Target: dihydrodipicolinate reductase from Rhodobacterales (possibly a single domain of it).

Target sequence: MKLSGFLKALAVGITLTVPAMAQQVGRITSEEVFRAYALNRLWLADGGQVEIFADGRLRADWGGRILNAQWQWDAQRQMMCREGDFDGAARPYECQIISLTETGMSISRFEGRGPTFRFVEAVE

Starting minibinder sequence: MSREILRRYRLPVRDPEDPSRIYFLVVVETREGKEISLEYPGSPPEPPKLSISLMREIIRRVQSQ

Computed backbone of the complex, before any changes:
Amino acid sequence: MKLSGFLKALAVGITLTVPAMAQQVGRITSEEVFRAYALNRLWLADGGQVEIFADGRLRADWGGRILNAQWQWDAQRQMMCREGDFDGAARPYECQIISLTETGMSISRFEGRGPTFRFVEAVE
Amino acid sequence: MSREILRRYRLPVRDPEDPSRIYFLVVVETREGKEISLEYPGSPPEPPKLSISLMREIIRRVQSQ
């Protein structure tokens, strides 16, 4: 069973003492840092997980609903932008602020005007 | 005006794939928060992978300033 991402966050008491209180360290403003930090890792959030791949794919699983998207870095906006399909519905092109946090990463939707989602890296 | 730089830090990091190379994590403090980027001496084929432990080191160094 590979749906243990939520259970890892809940089953490991050490991780439960930290992730919910992670502070933003700083905004990632270059593609090089974004690629070095965010890609090819399994990122866990409350209720979901995200993977961002070097080949331009982004996949998230939110309670069994699947986001399949293509991403690119927009250097002028200093943001990751993605477009795709969420559970059969179009997910339009949208740029998002990516930030380094004390425990992982955060993503702020709608160019930082929307909700912020916080992630920790899955322990292997 | 709105992008006033308060402080700029350059944090040397040894490239784990080529220990003879040093790159710099650059942290810029602005009124709106910190911005994180890289400086390379050249054009490496792939940026090094950043870890949570490196992130904590960045926090420690910036906070000790």

Every structure and outcome described here is a model's prediction, and none is an experimental measurement.

## Trial 1: E35A

The binder's E35A variant is predicted to lose affinity relative to the parent, the best design so far and here the starting one. E35 sits in the binder's third strand and rests against target T29. With alanine there, the complex cannot be modelled with confidence. The longer side chain may help seat the strand, though the loss of its charge could also matter. E35 stays.

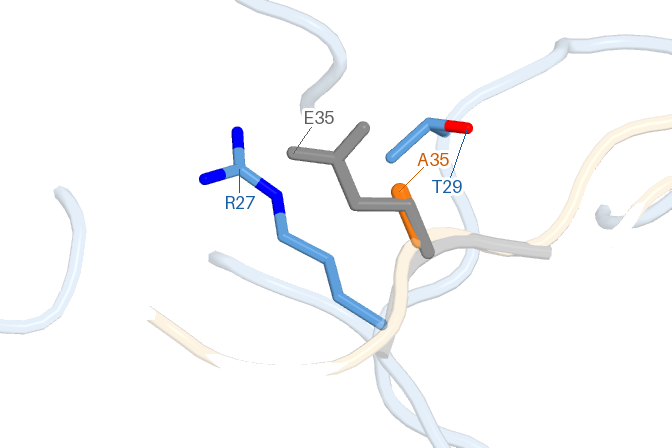
E35A near target R27 and T29, with the old side chain in gray, the new one in orange and target residues in blue. These views use one predicted model apiece and draw its polar contacts as dashes; the text follows the consensus of the predictions, so the two can differ.

## Trial 2: I36F

After I36F, the binder is expected to show a large loss in affinity. I36, also in the third strand, lies against target G26, V33 and L100, while its backbone hydrogen-bonds to target R27 and T29. The variant has no reliable binding geometry. A rigid aromatic ring is probably too bulky for a site where the backbones must approach so closely. I36 is kept.

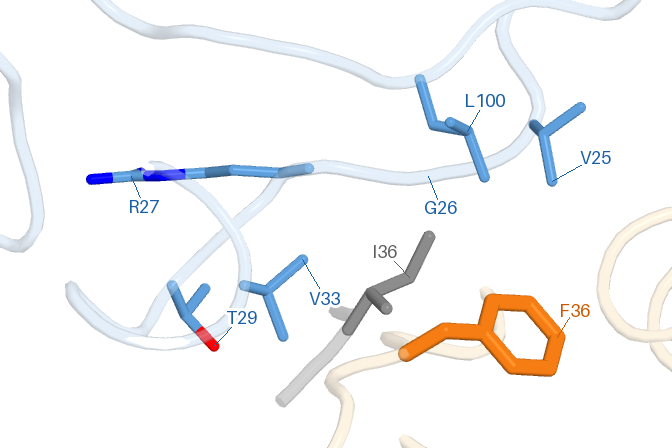
I36F laid onto the parent's pose, among target G26, R27, T29, V33 and L100.

## Trial 3: L38A

The L38A variant's affinity is estimated to be higher than the parent's. Further along the same strand, L38 presses against E32 and V33 of a target helix. Alanine only grazes these residues and target S30, and binder I36 loses its contact with V33. Since less contact accompanies a better outcome, the leucine may be crowding the helix. L38A is carried forward.

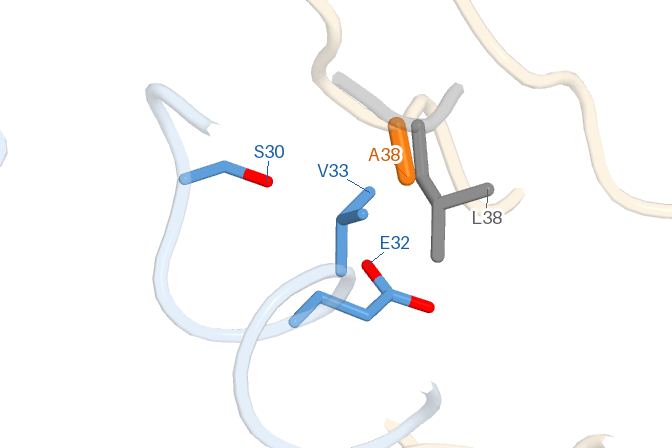
L38A beside target S30, E32 and V33.

## Trial 4: S51Y

Predicted binding by the S51Y variant trails the parent's by a wide margin. S51 lies in the loop just before the binder's helix and only brushes target R41. Tyrosine can in principle stack against arginine, but no dependable complex emerges. The ring may not fit, or the helix may need serine's ability to cap its start. S51 remains.

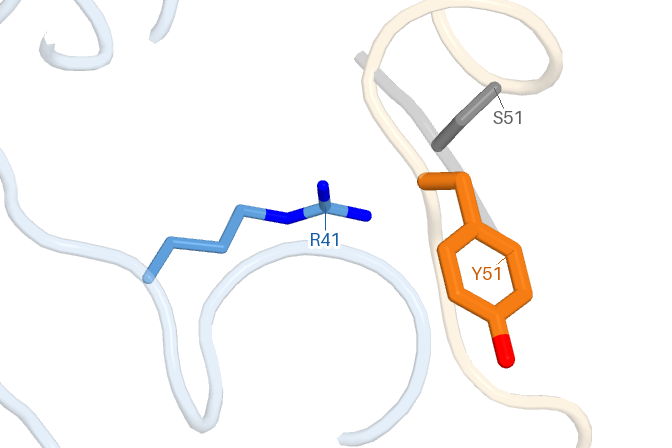
S51Y laid onto the parent's pose, next to target R41.

## Trial 5: I36R

The binder bearing I36R is predicted to underperform the parent badly. In the parent, I36 contacts target G26 and L100 and keeps its backbone hydrogen bonds to R27 and T29. With arginine, the binder's placement becomes uncertain. Like phenylalanine, arginine is probably too large, and it also brings a charge into largely nonpolar surroundings. The substitution is dropped.

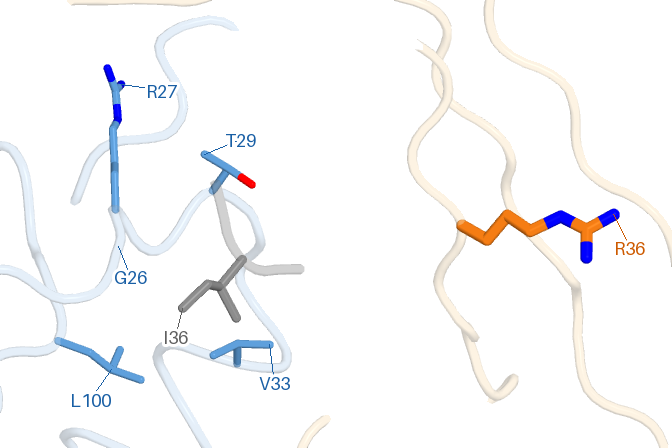
I36R laid onto the parent's pose, among target G26, R27, T29, V33 and L100.

## Trial 6: L50I

The L50I variant is expected to keep about the parent's affinity. Binder L50, in the loop before the helix, leans on target A36 and hydrogen-bonds through its backbone to target R41. Isoleucine preserves both and adds a backbone hydrogen bond with A36, while binder Q63 comes into contact with target E102. These additions bring no clear benefit, and the site appears to accept either branching pattern. The parent retains L50.

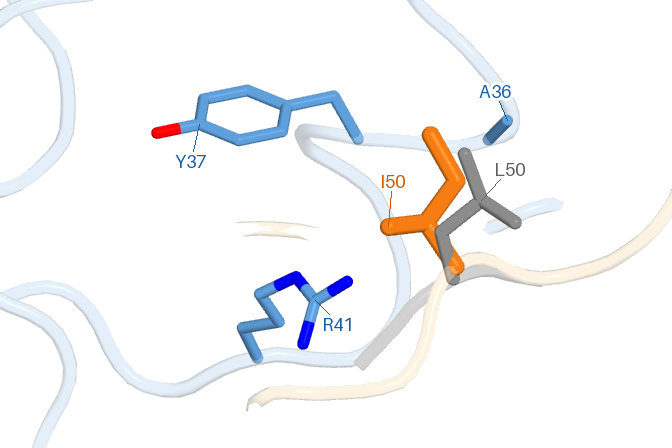
L50I near target A36, Y37 and R41.

## Trial 7: I52R

After I52R, the binder shows a computed gain in affinity. I52, at the start of the binder's helix, makes van der Waals contact with target Y37 and E121. Arginine gives up Y37 but forms a salt bridge with E121, hydrogen-bonds to the backbone of target A122 and lies against V123. A long, positive side chain likely suits this spot because it can engage acidic and backbone groups that isoleucine cannot. I52R joins L38A in the parent.

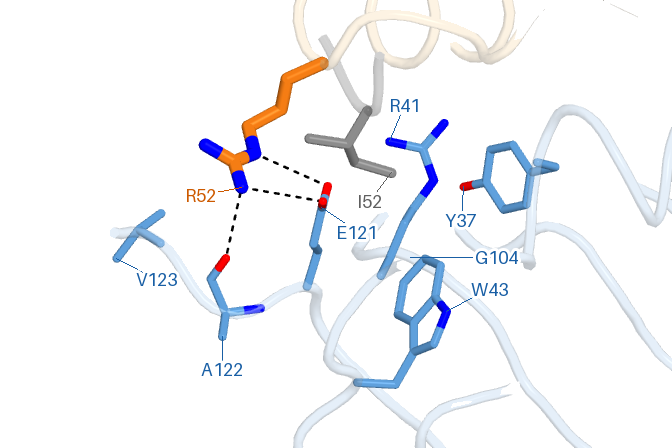
I52R with target Y37, E121, A122 and V123 among the surrounding residues.

## Trial 8: I59L

The I59L variant's affinity is estimated to be lower than the parent's. Midway along the binder's helix, I59 lightly touches target V25, Y37, L100, T101 and E102. Leucine instead settles against L100. Binder A38 gains a backbone hydrogen bond to target S30, but binder L50 loses its backbone bond with target A36, and binder Q63 its hydrogen bond to target E102. The altered branching may shift the helix enough to disturb contacts on either side. I59 stays.

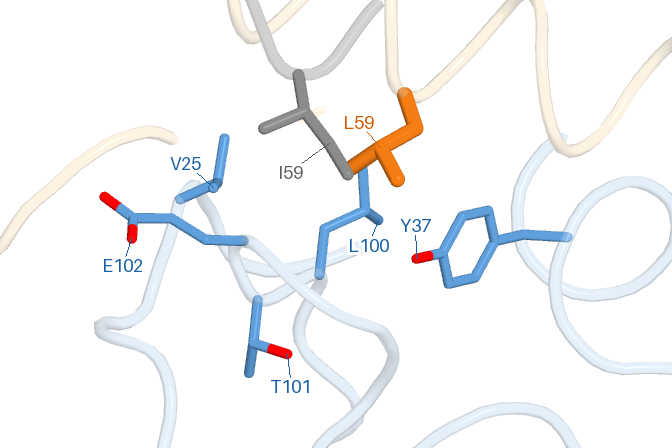
I59L facing target V25, Y37, L100, T101 and E102.

## Trial 9: L50M

Modelled binding by the L50M variant surpasses that of the parent. Methionine keeps leucine's contact with target A36 and the backbone hydrogen bonds to A36 and R41, and it also reaches target Y37. The binder's helix gains contacts too: R52 with target E121, M55 with W43 and I59 with E102. A longer, flexible side chain plausibly fits against the aromatic ring better than either leucine or isoleucine. L50M is carried forward.

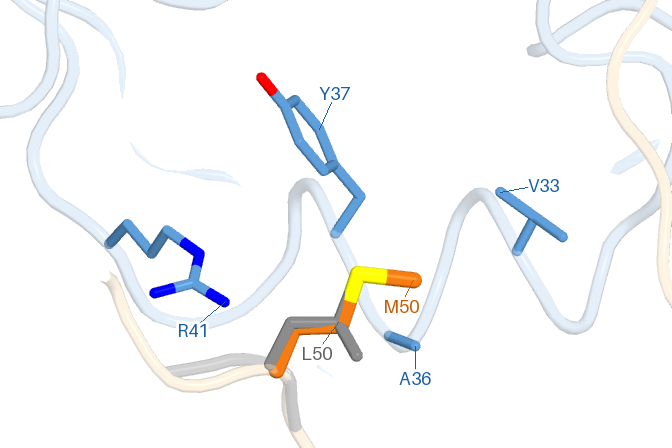
L50M near target V33, A36, Y37 and R41.

## Trial 10: A38L

The binder bearing A38L is predicted to perform far below the parent. This reversion replaces alanine's light touch on target S30, E32 and V33 with a firmer contact on V33. Meanwhile binder P47 loses contact with target E32, and binder K49 loses its hydrogen bond to the backbone of target N40. K49 also moves away from the like-charged target R41, but any relief appears insufficient. Together with trial 3, this suggests that leucine wedges part of the binder away from the target. A38 is kept.

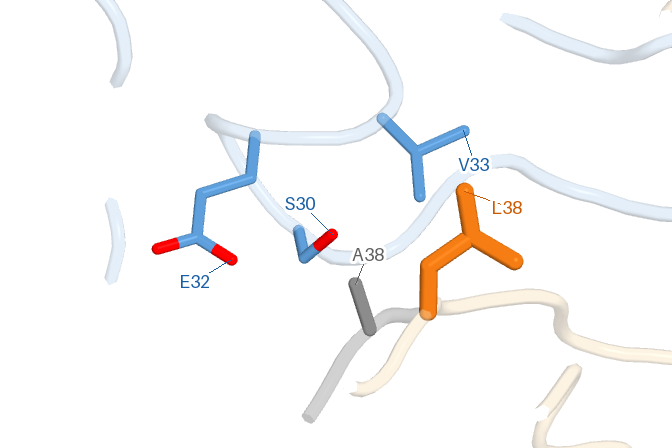
A38L beside target S30, E32 and V33.

## Trial 11: K34E

The K34E variant is expected to lose much of the parent's affinity. K34, in the binder's third strand, shares a backbone hydrogen bond with target R27, and the variant yields no trustworthy complex. Glutamate could form the same backbone bond, so the contacts do not explain the result. The charge reversal may unsettle the binder's strand or its docking. K34 remains.

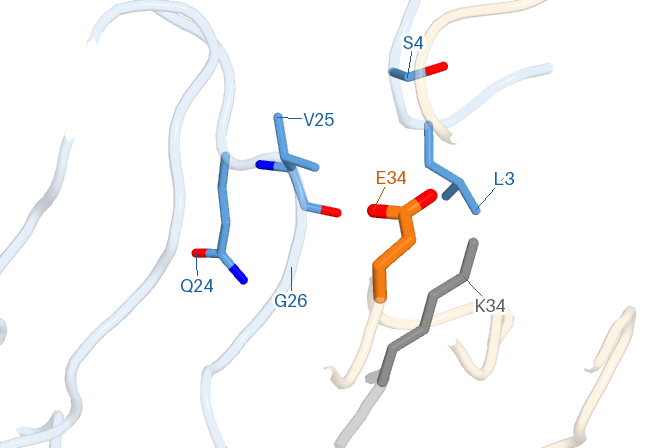
K34E near target Q24, V25 and G26.

## Trial 12: L54A

After L54A, the binder shows a predicted loss in affinity. Position 54 is in the binder's helix, and neither leucine nor alanine makes a persistent contact with the target. The interface therefore offers no explanation, although leucine may help hold the helix against the rest of the binder. The substitution is dropped.

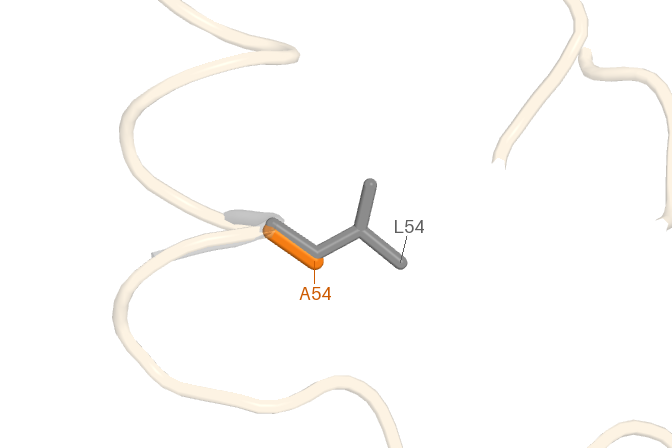
L54A, with no target residue close enough to be drawn.

## Trial 13: I36P

The I36P variant's affinity is estimated to be far lower than the parent's. Binder I36 combines side-chain contact at target G26 and L100 with backbone hydrogen bonds to R27 and T29. With proline, no convincing bound arrangement is found. Proline lacks an amide hydrogen and distorts strands, so it probably breaks this backbone pairing. I36 stays.

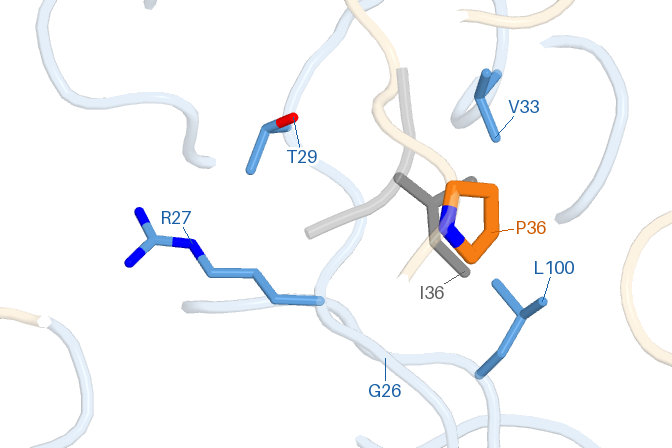
I36P laid onto the parent's pose, among target G26, R27, T29, V33 and L100.

## Trial 14: I36L

Computed binding by the I36L variant falls behind the parent's. Leucine retains isoleucine's backbone hydrogen bonds and its contacts with target G26 and L100, and it also touches R27. Binder I59 gains contact with target V25 and L100, and binder K49 moves away from target R41. However, binder R52 no longer rests against target E121, nor M55 against W43. Leucine does less harm than the other replacements here, but isoleucine's strand-favoring, beta-branched shape seems to position the binder better. I36 is again kept.

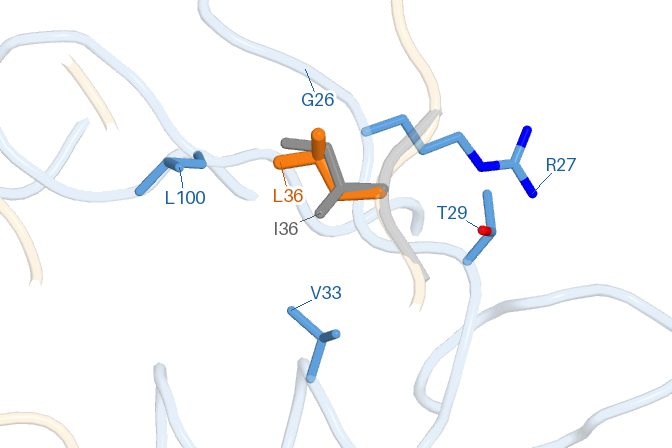
I36L among target G26, R27, T29, V33 and L100.

## Trial 15: P45N

The binder bearing P45N is predicted to outperform the parent. Position 45 lies in the loop after the binder's third strand, and neither residue touches the target consistently. The changes appear elsewhere: binder Y23 gains a hydrogen bond to the backbone of target E32 and a contact with A36, while binder Y40 loses contact with E32. Removing proline's constraint may let the loop relax and bring Y23 to the target helix. P45N is carried forward.

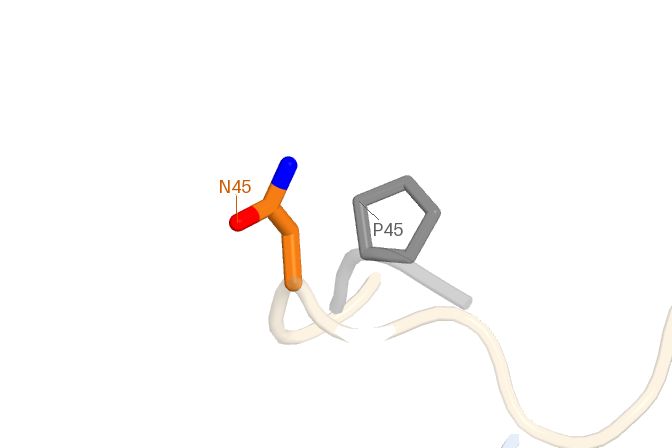
P45N, with no target residue near enough to be shown.

## Trial 16: Y23K

The Y23K variant is expected to suffer a large drop in affinity. Y23, in the binder's second strand, hydrogen-bonds to the backbone of target E32 and lies against A36. Lysine trades both for a salt bridge with E32. That charge pair apparently cannot replace the ring's packing and the hydrogen bond, and the ring may also support the binder's fold. Y23 remains.

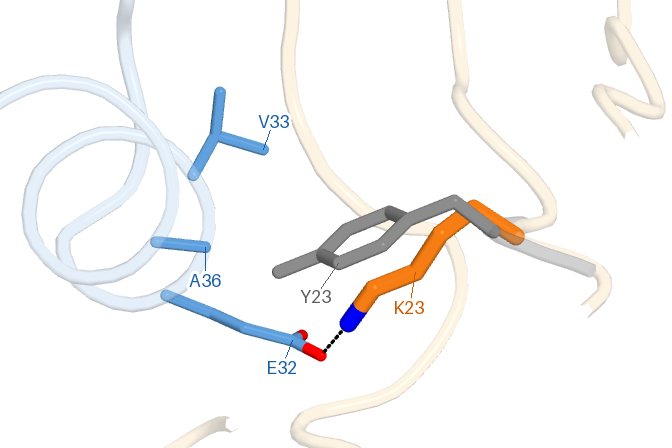
Y23K near target E32, V33 and A36.

## The resulting design

The best design overall carries L38A+P45N+L50M+I52R. Its interface is modelled with confidence, and its predicted affinity is far above that of the starting design.

Final sequence: MSREILRRYRLPVRDPEDPSRIYFLVVVETREGKEISAEYPGSPNEPPKMSRSLMREIIRRVQSQ

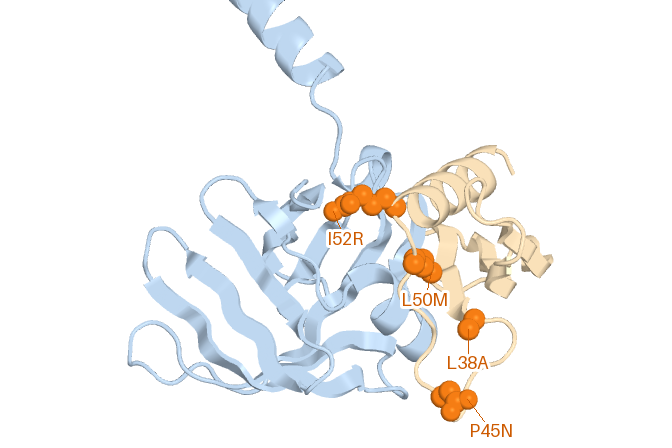
The whole final complex, with the target in pale blue, the binder in pale orange and the side chains that differ from the start as orange spheres.

## What this target wants

The predictions favor a binder strand, residues 34 to 36, that pairs through its backbone with target R27 and T29. Keep K34, E35 and especially I36. At 36, aromatic, charged and proline replacements all fare very poorly, and even leucine falls short.

Against the target helix, the predictions favor a small side chain at binder position 38, tyrosine at 23 to meet target E32 and A36, and flexible, nonpolar methionine at 50 to cover A36 and Y37. Asparagine is preferred to proline at 45, probably for indirect reasons. In the binder's helix, arginine at 52 complements target E121 and the backbone of A122, and isoleucine is preferred at 59. Binder M55 contacts target Y37, R41 and W43, while V62 and Q63 meet V25 and Q63 hydrogen-bonds to E102, though these binder positions are untested.

The predictions argue against added bulk at binder positions 38 and 51, charge reversal at 34, trimming L54, and exchanging Y23 for a salt bridge.